# Reading an antibody interface with neurotoxin LmNaTx34.2

The target is neurotoxin LmNaTx34.2 from the scorpion Lychas mucronatus: DGYLMVRAGREKGCKIWCVINNEYCDKDCKLKGGNYGYCYFWKLACYCEGLPTSSPDIWTYEKNTCST

The starting binder is an antibody Fv: VH: QVQLVESGGGVVRPGRSLRLSCAASGFTVSGNSMNWVRQAPGKGLEWVAYIYKDSPFTYYRDSVKGRFTISRDDSKNTLYLQMNSLRTEDTAVYYCARTYYQEITEYNDIIYMDVWGLGTTVTVSS VL: DIVMTQSPLSLSVTPGEPASISCRSSQSLKRPGHPNLLDWYLQKPGHSPQLLIYLGSNRFSGVPDRFSGSGSGTEYTLKISRVEAEDVGVYYCMQLFQLPLTFGQGTKLEIK

Co-folded model of the target and the binder:
């Protein structure tokens, strides 16, 4: 399945912002243990396929800790 | 009842500027993603520019980047396209169009481009 | 950019007969995280485009049930079960998966 990814660091808990850079999302997705990432611009966010459903890198409204 | 009406087209020489307007009724421009789409005489549809709902984020096709600016005025419920440094290949009927977007869940969306204006004609010739 | 290729580019149909138009994308418009990101439009002579089918297969409000859309991934089809005189015009597919948004070349439908 595909999931929105969270960023770490200064903006921890926020979705990884993306409009057009599919390669950026793909690289980040693979570093987090996924197998294919891409930019879903309607949500302005990176999607990542192949993450386990328990992954801490998955963003949902319920899990959201973004303060911005 | 929802409607888009474009205006501001005309005949100009290359290198000149025009500003297109698109007045919306029955819905708010600020609450929707908005587009400009053009159609050269006898040709197909070509997407030109996008402005994201509730945000100043914009995006343009490569051939118009740096020359065209999409914007909106929420108080007038109007979308604009400022076209500078016009070229003969910009000759077209210009339509504004609304993209409806509704997020159902984090992973389920409804998206469609449903409301189109009547078009305004821009002719760039020397 | 995603290239959208329509086939055929022109179609002449006897009233009451079916018509089928295909649209192929240079990359998939469907991933697990979102629906098929493809619209179909009709542009009648002298008019602006009007939405027929959204998200690959959903009929827009007010569109007659003789229009249907199918397909997934890279291949999509618009079918008209019984062509009527009012269906004349140019049909376009458009992908909504990535910017820039891109249209197919158009398919002109005429009555024979």
């Amino acid at each position: 399945d595909g999931y929105l990814m969270v960023r770490a660091g200064r903006e921890k808990g926020c979705k990884i912002w993306c409009v057009i850079n599919n390669e950026y999302c793909d690289k980040d997705c693979k570093l987090k243990g996924g197998n294919y990432g891409y930019c879903y611009f309607w949500k302005l966010a990176c999607y990542c396929e192949g993450l386990p459903t328990s992954s801490p890198d998955i963003w949902t409204y319920e899990k959201n800790t973004c303060s911005t | 009842q929802v409607q888009l009406v474009e205006s501001g087209g005309g005949v100009v020489r290359p290198g000149r500027s025009l500003r297109l307007s698109c007045a919306a009724s029955g819905f708010t421009v600020s609450g929707n993603s908005m587009n400009w789409v053009r159609q050269a005489p006898g040709k197909g549809l070509e997407w030109v520019a996008y402005i994201y709902k509730d945000s100043p984020f914009t995006y343009y096709r490569d051939s118009v980047k740096g020359r065209f600016t999409i914007s909106r005025d929420d108080s007038k419920n109007t979308l604009y396209l400022q076209m500078n440094s016009l070229r003969t290949e910009d000759t077209a009927v210009y339509y504004c169009a609304r993209t409806y977007y509704q997020e159902i869940t984090e992973y389920n969306d409804i998206i469609y481009m449903d409301v189109w204006g009547l078009g305004t004609t821009v002719t760039v010739s020397s | 950019d995603i290239v959208m290729t329509q086939s055929p580019l022109s179609l002449s149909v006897t009233p009451g007969e079916p018509a089928s138009i295909s649209c192929r994308s240079s990359q998939s418009l469907k991933r697990p995280g979102h629906p098929n990101l493809l619209d179909w439009y009709l542009q009648k002579p002298g008019h602006s485009p009007q939405l027929l089918i959204y998200l690959g297969s959903n009929r827009f409000s007010g569109v007659p049930d003789r229009f249907s859309g199918s397909g997934s991934g890279t291949e999509y089809t618009l079918k008209i079960s019984r062509v009527e005189a009012e269906d004349v015009g140019v049909y376009y597919c458009m992908q909504l998966f990535q910017l820039p948004l891109t249209f197919g070349q158009g398919t002109k439908l005429e009555i024979k």

Binder residues carry H: for the heavy chain or L: for the light chain, and target residues have no prefix. Numbering is sequential along each chain.

The site is rich in aromatic rings. Both antibody chains gather around W42, with F41 and L44 alongside. CDR-L1 lies across Y36, Y38, Y40 and Y47, near the acidic D1 and E49, while carboxylates from CDR-H3 pair with K43.

All structures and binding effects here are computed, and none has been measured. Each round is compared with the incumbent, the best design up to that point.

## The light chain and the tyrosine patch

Round 1. L:R31 rests against Y36 and Y38 and forms a salt bridge with E49, while L:F97 also touches Y38. What does L:R31→P + L:F97→I do?

Prediction: The pair is expected to give a weaker binder, so the starting design stays. Both new residues touch Y38 and the proline reaches Y47, but it loses Y36 and the salt bridge. The missing charge is a plausible cost, although the smaller side chain at L:97 could share the blame.

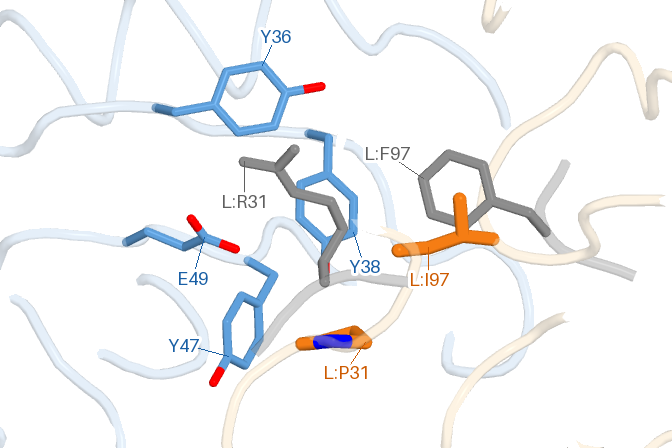
L:R31→P + L:F97→I beside Y36, Y38, Y47 and E49, with old side chains in gray, new ones in orange and target residues in blue. Here and below, any dashes link polar atoms that lie close in one sampled model; the text goes by what most predictions agree on, which may be fewer bonds.

Round 2. L:G33 hydrogen-bonds to Y47 through its backbone, and L:L101 only grazes F41. How does L:G33→R + L:L101→F fare?

Prediction: The calculation favors it, and both mutations enter the incumbent. The arginine lies against Y47 in place of the backbone bond, and the phenylalanine meets F41 and W42. Each larger side chain may cover more aromatic surface, but their contributions cannot be separated here.

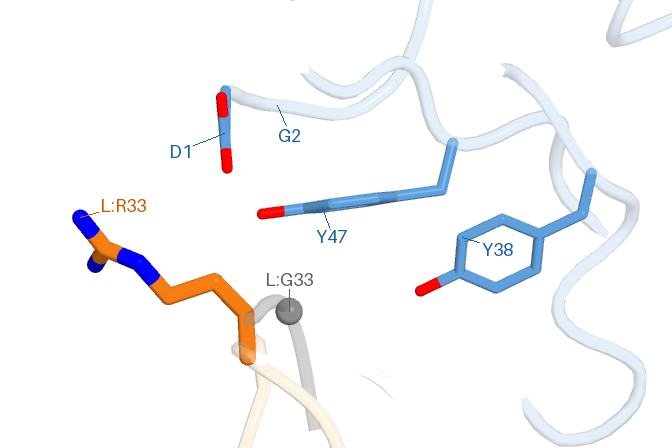
L:G33→R with D1, G2, Y38 and Y47.

## Around W42 and the target's N-terminus

Round 3. In CDR-H2, H:Y52 leans on F41 and L44. What follows from H:Y52→R?

Prediction: This mutation is predicted to stabilize the complex and is carried forward. Arginine keeps the L44 contact and hydrogen-bonds to the backbone of W42, while H:F57 picks up F41. Its advantage probably comes from combining a long stem that can pack with a tip that donates hydrogen bonds.

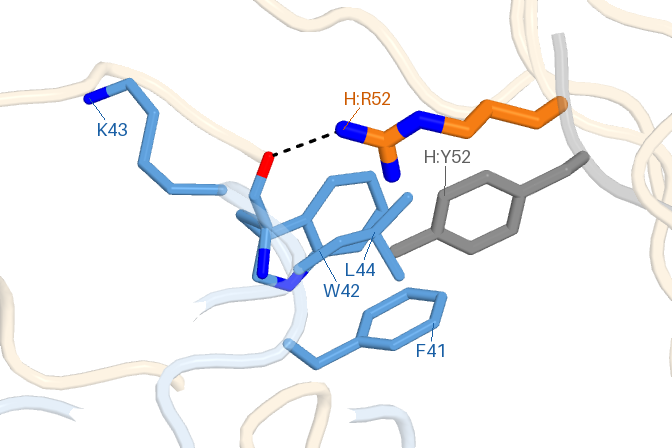
H:Y52→R among F41, W42, K43 and L44.

Round 4. H:S33 in CDR-H1 scarcely reaches W42, and L:P32 in CDR-L1 sits against E49. What would you expect of H:S33→V + L:P32→E?

Prediction: The calculation strongly disfavors the pair, and neither is kept. Valine makes fuller contact with W42, but the glutamate lands near the similarly charged D1. Repulsion is a likely cause, though the valine may also disturb its neighbors, since H:Y50 loses W42.

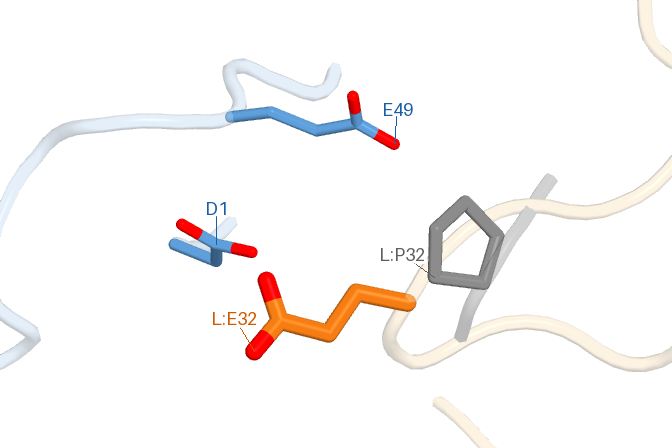
L:P32→E near D1 and E49.

Round 5. H:Y107 in CDR-H3 touches Y3 and Y47. Does removing its hydroxyl with H:Y107→F matter?

Prediction: Computed binding is about the same, and tyrosine stays. Phenylalanine holds on to Y47 but gives up Y3, which suggests that the hydroxyl adds little overall.

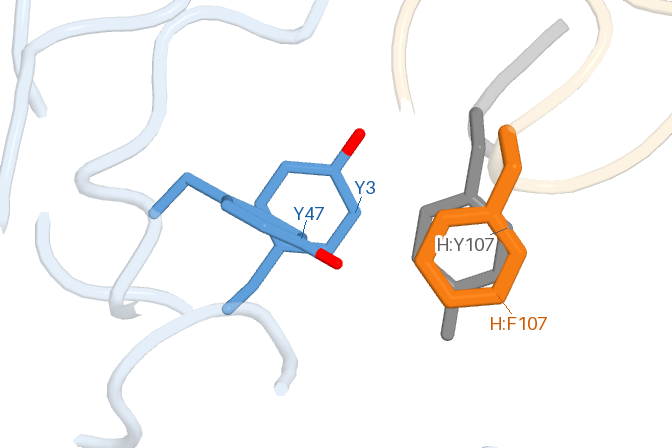
H:Y107→F with Y3 and Y47.

## Light-chain contacts and the charged residues nearby

Round 6. L:L99 in CDR-L3 rests on F41. What happens with L:L99→F?

Prediction: A weaker binder is expected, so leucine remains. The new ring still touches F41, while the salt bridges from H:E103 to K43 and from H:E106 to K15 disappear. The ring may be too bulky here, but the contacts alone do not settle the cause.

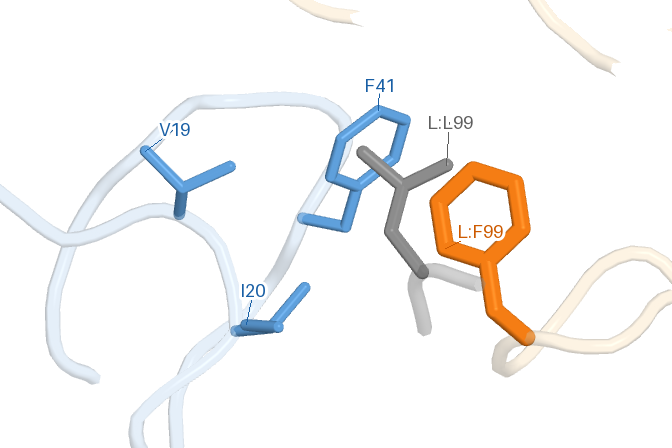
L:L99→F beside V19, I20 and F41.

Round 7. L:H34 sits among Y3, Y38, Y40 and Y47, hydrogen-bonding to Y3 and Y38. How does the complex respond to L:H34→F?

Prediction: The mutation is predicted to destabilize it greatly and is dropped. Phenylalanine touches Y40, K43 and Y47 but loses Y3 and Y38. This tyrosine cluster appears to need histidine's ring nitrogens, whose hydrogen bonds a hydrocarbon ring cannot supply.

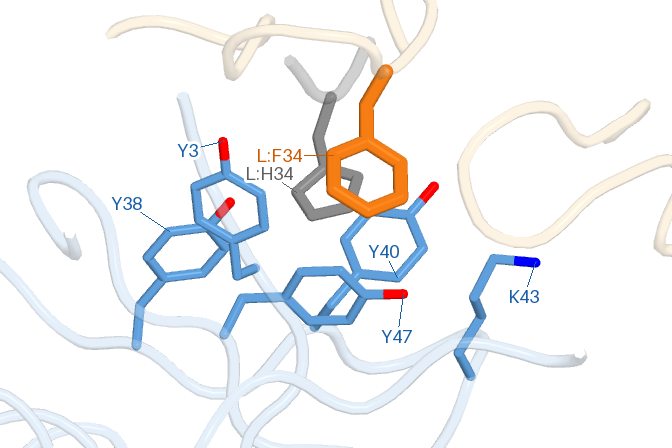
L:H34→F amid Y3, Y38, Y40, K43 and Y47.

Round 8. H:E103 forms a salt bridge with K43, while L:R31 pairs with E49 and touches Y36 and Y38. Both charges are preserved in H:E103→D + L:R31→K, so what is the result?

Prediction: This design is expected to be a much weaker binder, and the incumbent stands. Aspartate keeps its salt bridge and adds a hydrogen bond to Y61, whereas lysine retains only Y38. As in round 1, Y36 and E49 are lost, hinting that arginine's reach and flat guanidinium group matter. Neither round tests that position alone.

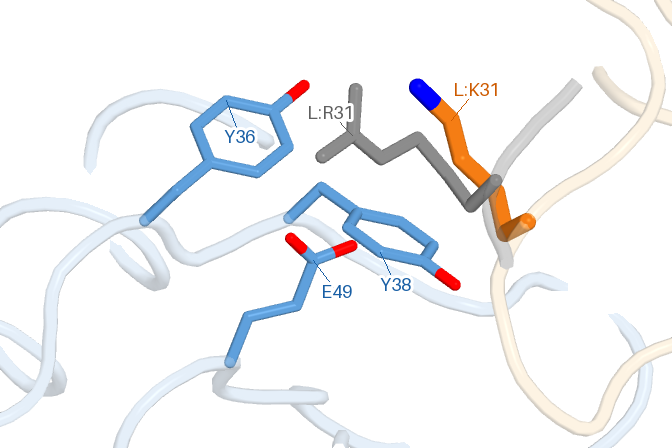
L:R31→K with Y36, Y38 and E49.

## The F41 and W42 surface

Round 9. H:R52 bonds to the W42 backbone and touches L44, and H:T99 in CDR-H3 lies against W42. Where does H:R52→Y + H:T99→I lead?

Prediction: The pair is disfavored by the calculation and set aside. Isoleucine still touches W42 and tyrosine still touches L44, but the backbone bond is gone. Undoing round 3 could account for the loss, leaving the isoleucine's own effect unknown.

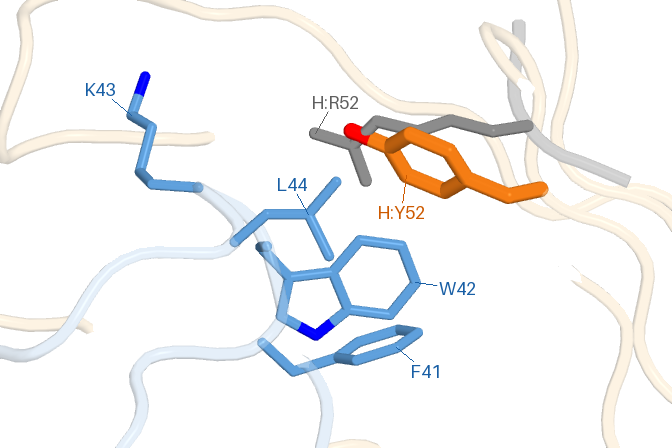
H:R52→Y beside F41, W42, K43 and L44.

Round 10. L:L99 still contacts F41. What about L:L99→H?

Prediction: The calculation finds little difference, and leucine is retained. Histidine also touches F41, and its ring may be easier to accommodate than phenylalanine's. The salt bridges lost in round 6 vanish here too, so they are unlikely to explain that earlier result by themselves.

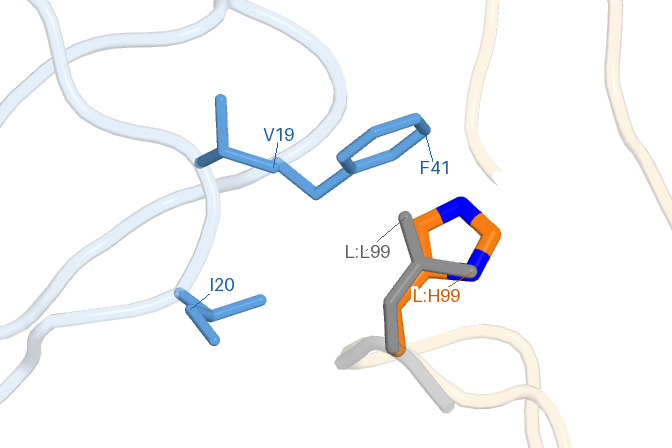
L:L99→H near V19, I20 and F41.

Round 11. Suppose the same leucine against F41 becomes its isomer. What does L:L99→I change?

Prediction: A stronger binder is expected, and isoleucine joins the incumbent. It keeps the F41 contact, and H:F57 now reaches L44. Branching closer to the backbone may fit this surface better, although the contacts reveal little about why.

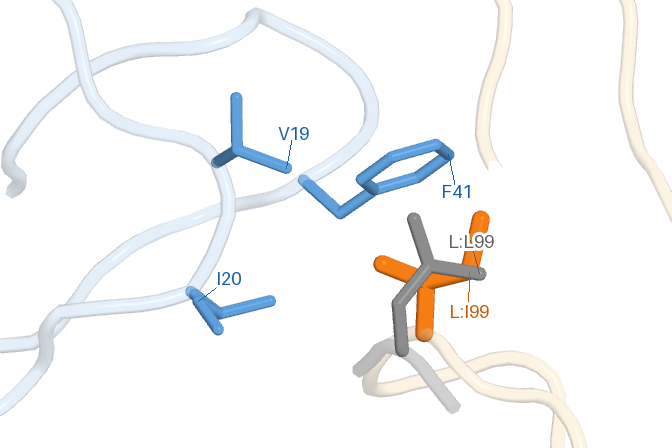
L:L99→I with V19, I20 and F41.

Round 12. H:R52 engages L44 and the W42 backbone, and L:F101 touches F41 and W42. What comes of restoring the starting residues with H:R52→Y + L:F101→L?

Prediction: The reversal is predicted to destabilize the complex severely and is not adopted. Tyrosine touches F41 and L44 without the backbone bond, and leucine only brushes W42. The loss exceeds that in round 9, suggesting that the L:F101 ring contributes too, though it is never changed alone.

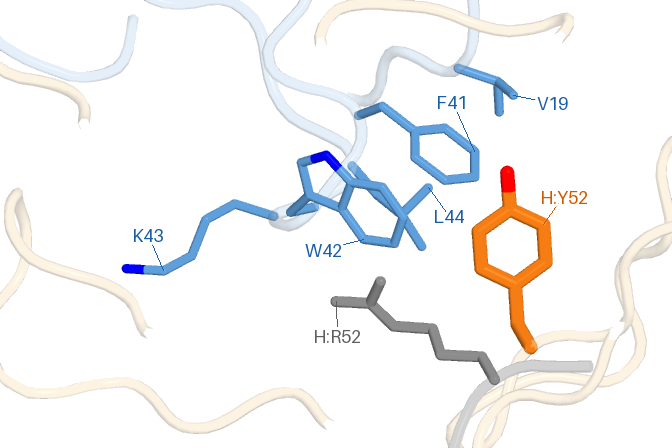
H:R52→Y among V19, F41, W42, K43 and L44.

## Polar contacts in CDR-H3 and CDR-L1

Round 13. H:Y101 lies against W42 and hydrogen-bonds to its backbone and to K43. How does H:Y101→F turn out?

Prediction: Modelled binding is essentially unchanged, so tyrosine stays. Phenylalanine keeps the W42 packing without those bonds. The ring seems to do most of the work, perhaps because the hydroxyl's bonds only repay the cost of taking it out of water.

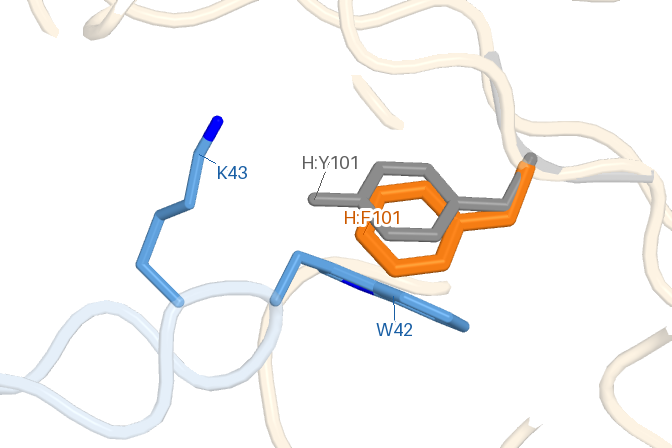
H:Y101→F beside W42 and K43.

Round 14. L:P32 rests against E49. What is the effect of L:P32→K?

Prediction: The calculation has no clear preference, and proline remains. Lysine forms a salt bridge with D1, and its backbone bonds to E49, but neighboring L:R31 loses Y36 and E49. The new contacts may simply offset the old ones.

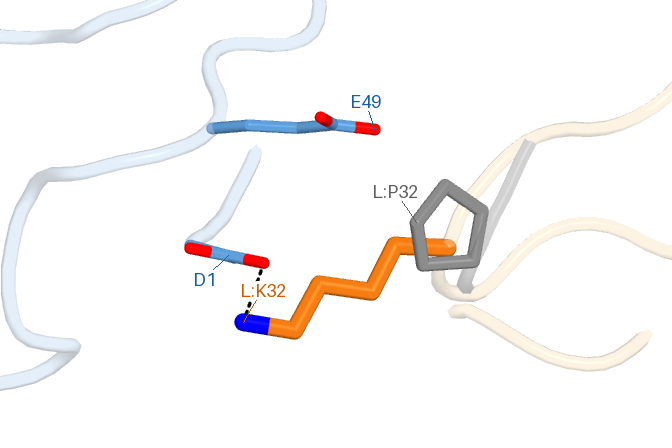
L:P32→K with D1 and E49.

## The whole interface

The best design comes from round 11 and carries H:Y52→R + L:G33→R + L:L99→I + L:L101→F. It is predicted to be a far stronger binder than the start, with a confidently modelled interface.

Its sequence is: VH: QVQLVESGGGVVRPGRSLRLSCAASGFTVSGNSMNWVRQAPGKGLEWVAYIRKDSPFTYYRDSVKGRFTISRDDSKNTLYLQMNSLRTEDTAVYYCARTYYQEITEYNDIIYMDVWGLGTTVTVSS VL: DIVMTQSPLSLSVTPGEPASISCRSSQSLKRPRHPNLLDWYLQKPGHSPQLLIYLGSNRFSGVPDRFSGSGSGTEYTLKISRVEAEDVGVYYCMQLFQIPFTFGQGTKLEIK

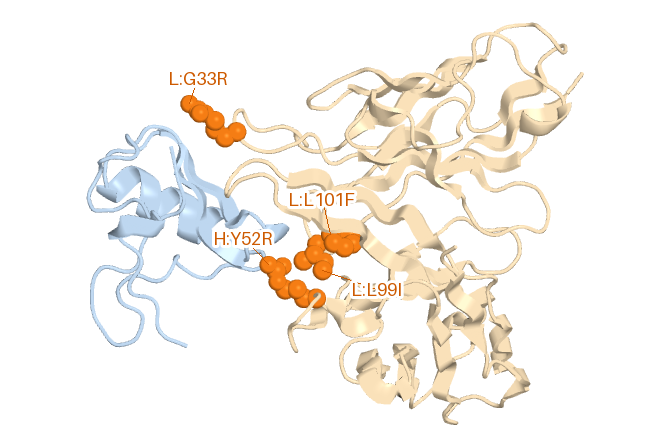
The final complex, with the target in pale blue, the binder in pale orange and the side chains that differ from the start as orange spheres.

Around F41 and W42, the predictions favor close packing with a well-placed hydrogen-bond donor: isoleucine at L:99, arginine at H:52 and probably phenylalanine at L:101. At H:101 and H:107, tyrosine and phenylalanine serve about equally. On the tyrosine patch, they favor a hydrogen-bonding histidine at L:34 and, less certainly, arginine at L:31 reaching E49. The favored design also sets L:R33 against Y47 and keeps the acidic H:E103 and H:D109 beside K43.

The predictions argue against phenylalanine at L:34 or L:99. Paired mutations also caution against placing an acid at L:32 near D1, or assuming that lysine can replace arginine at L:31.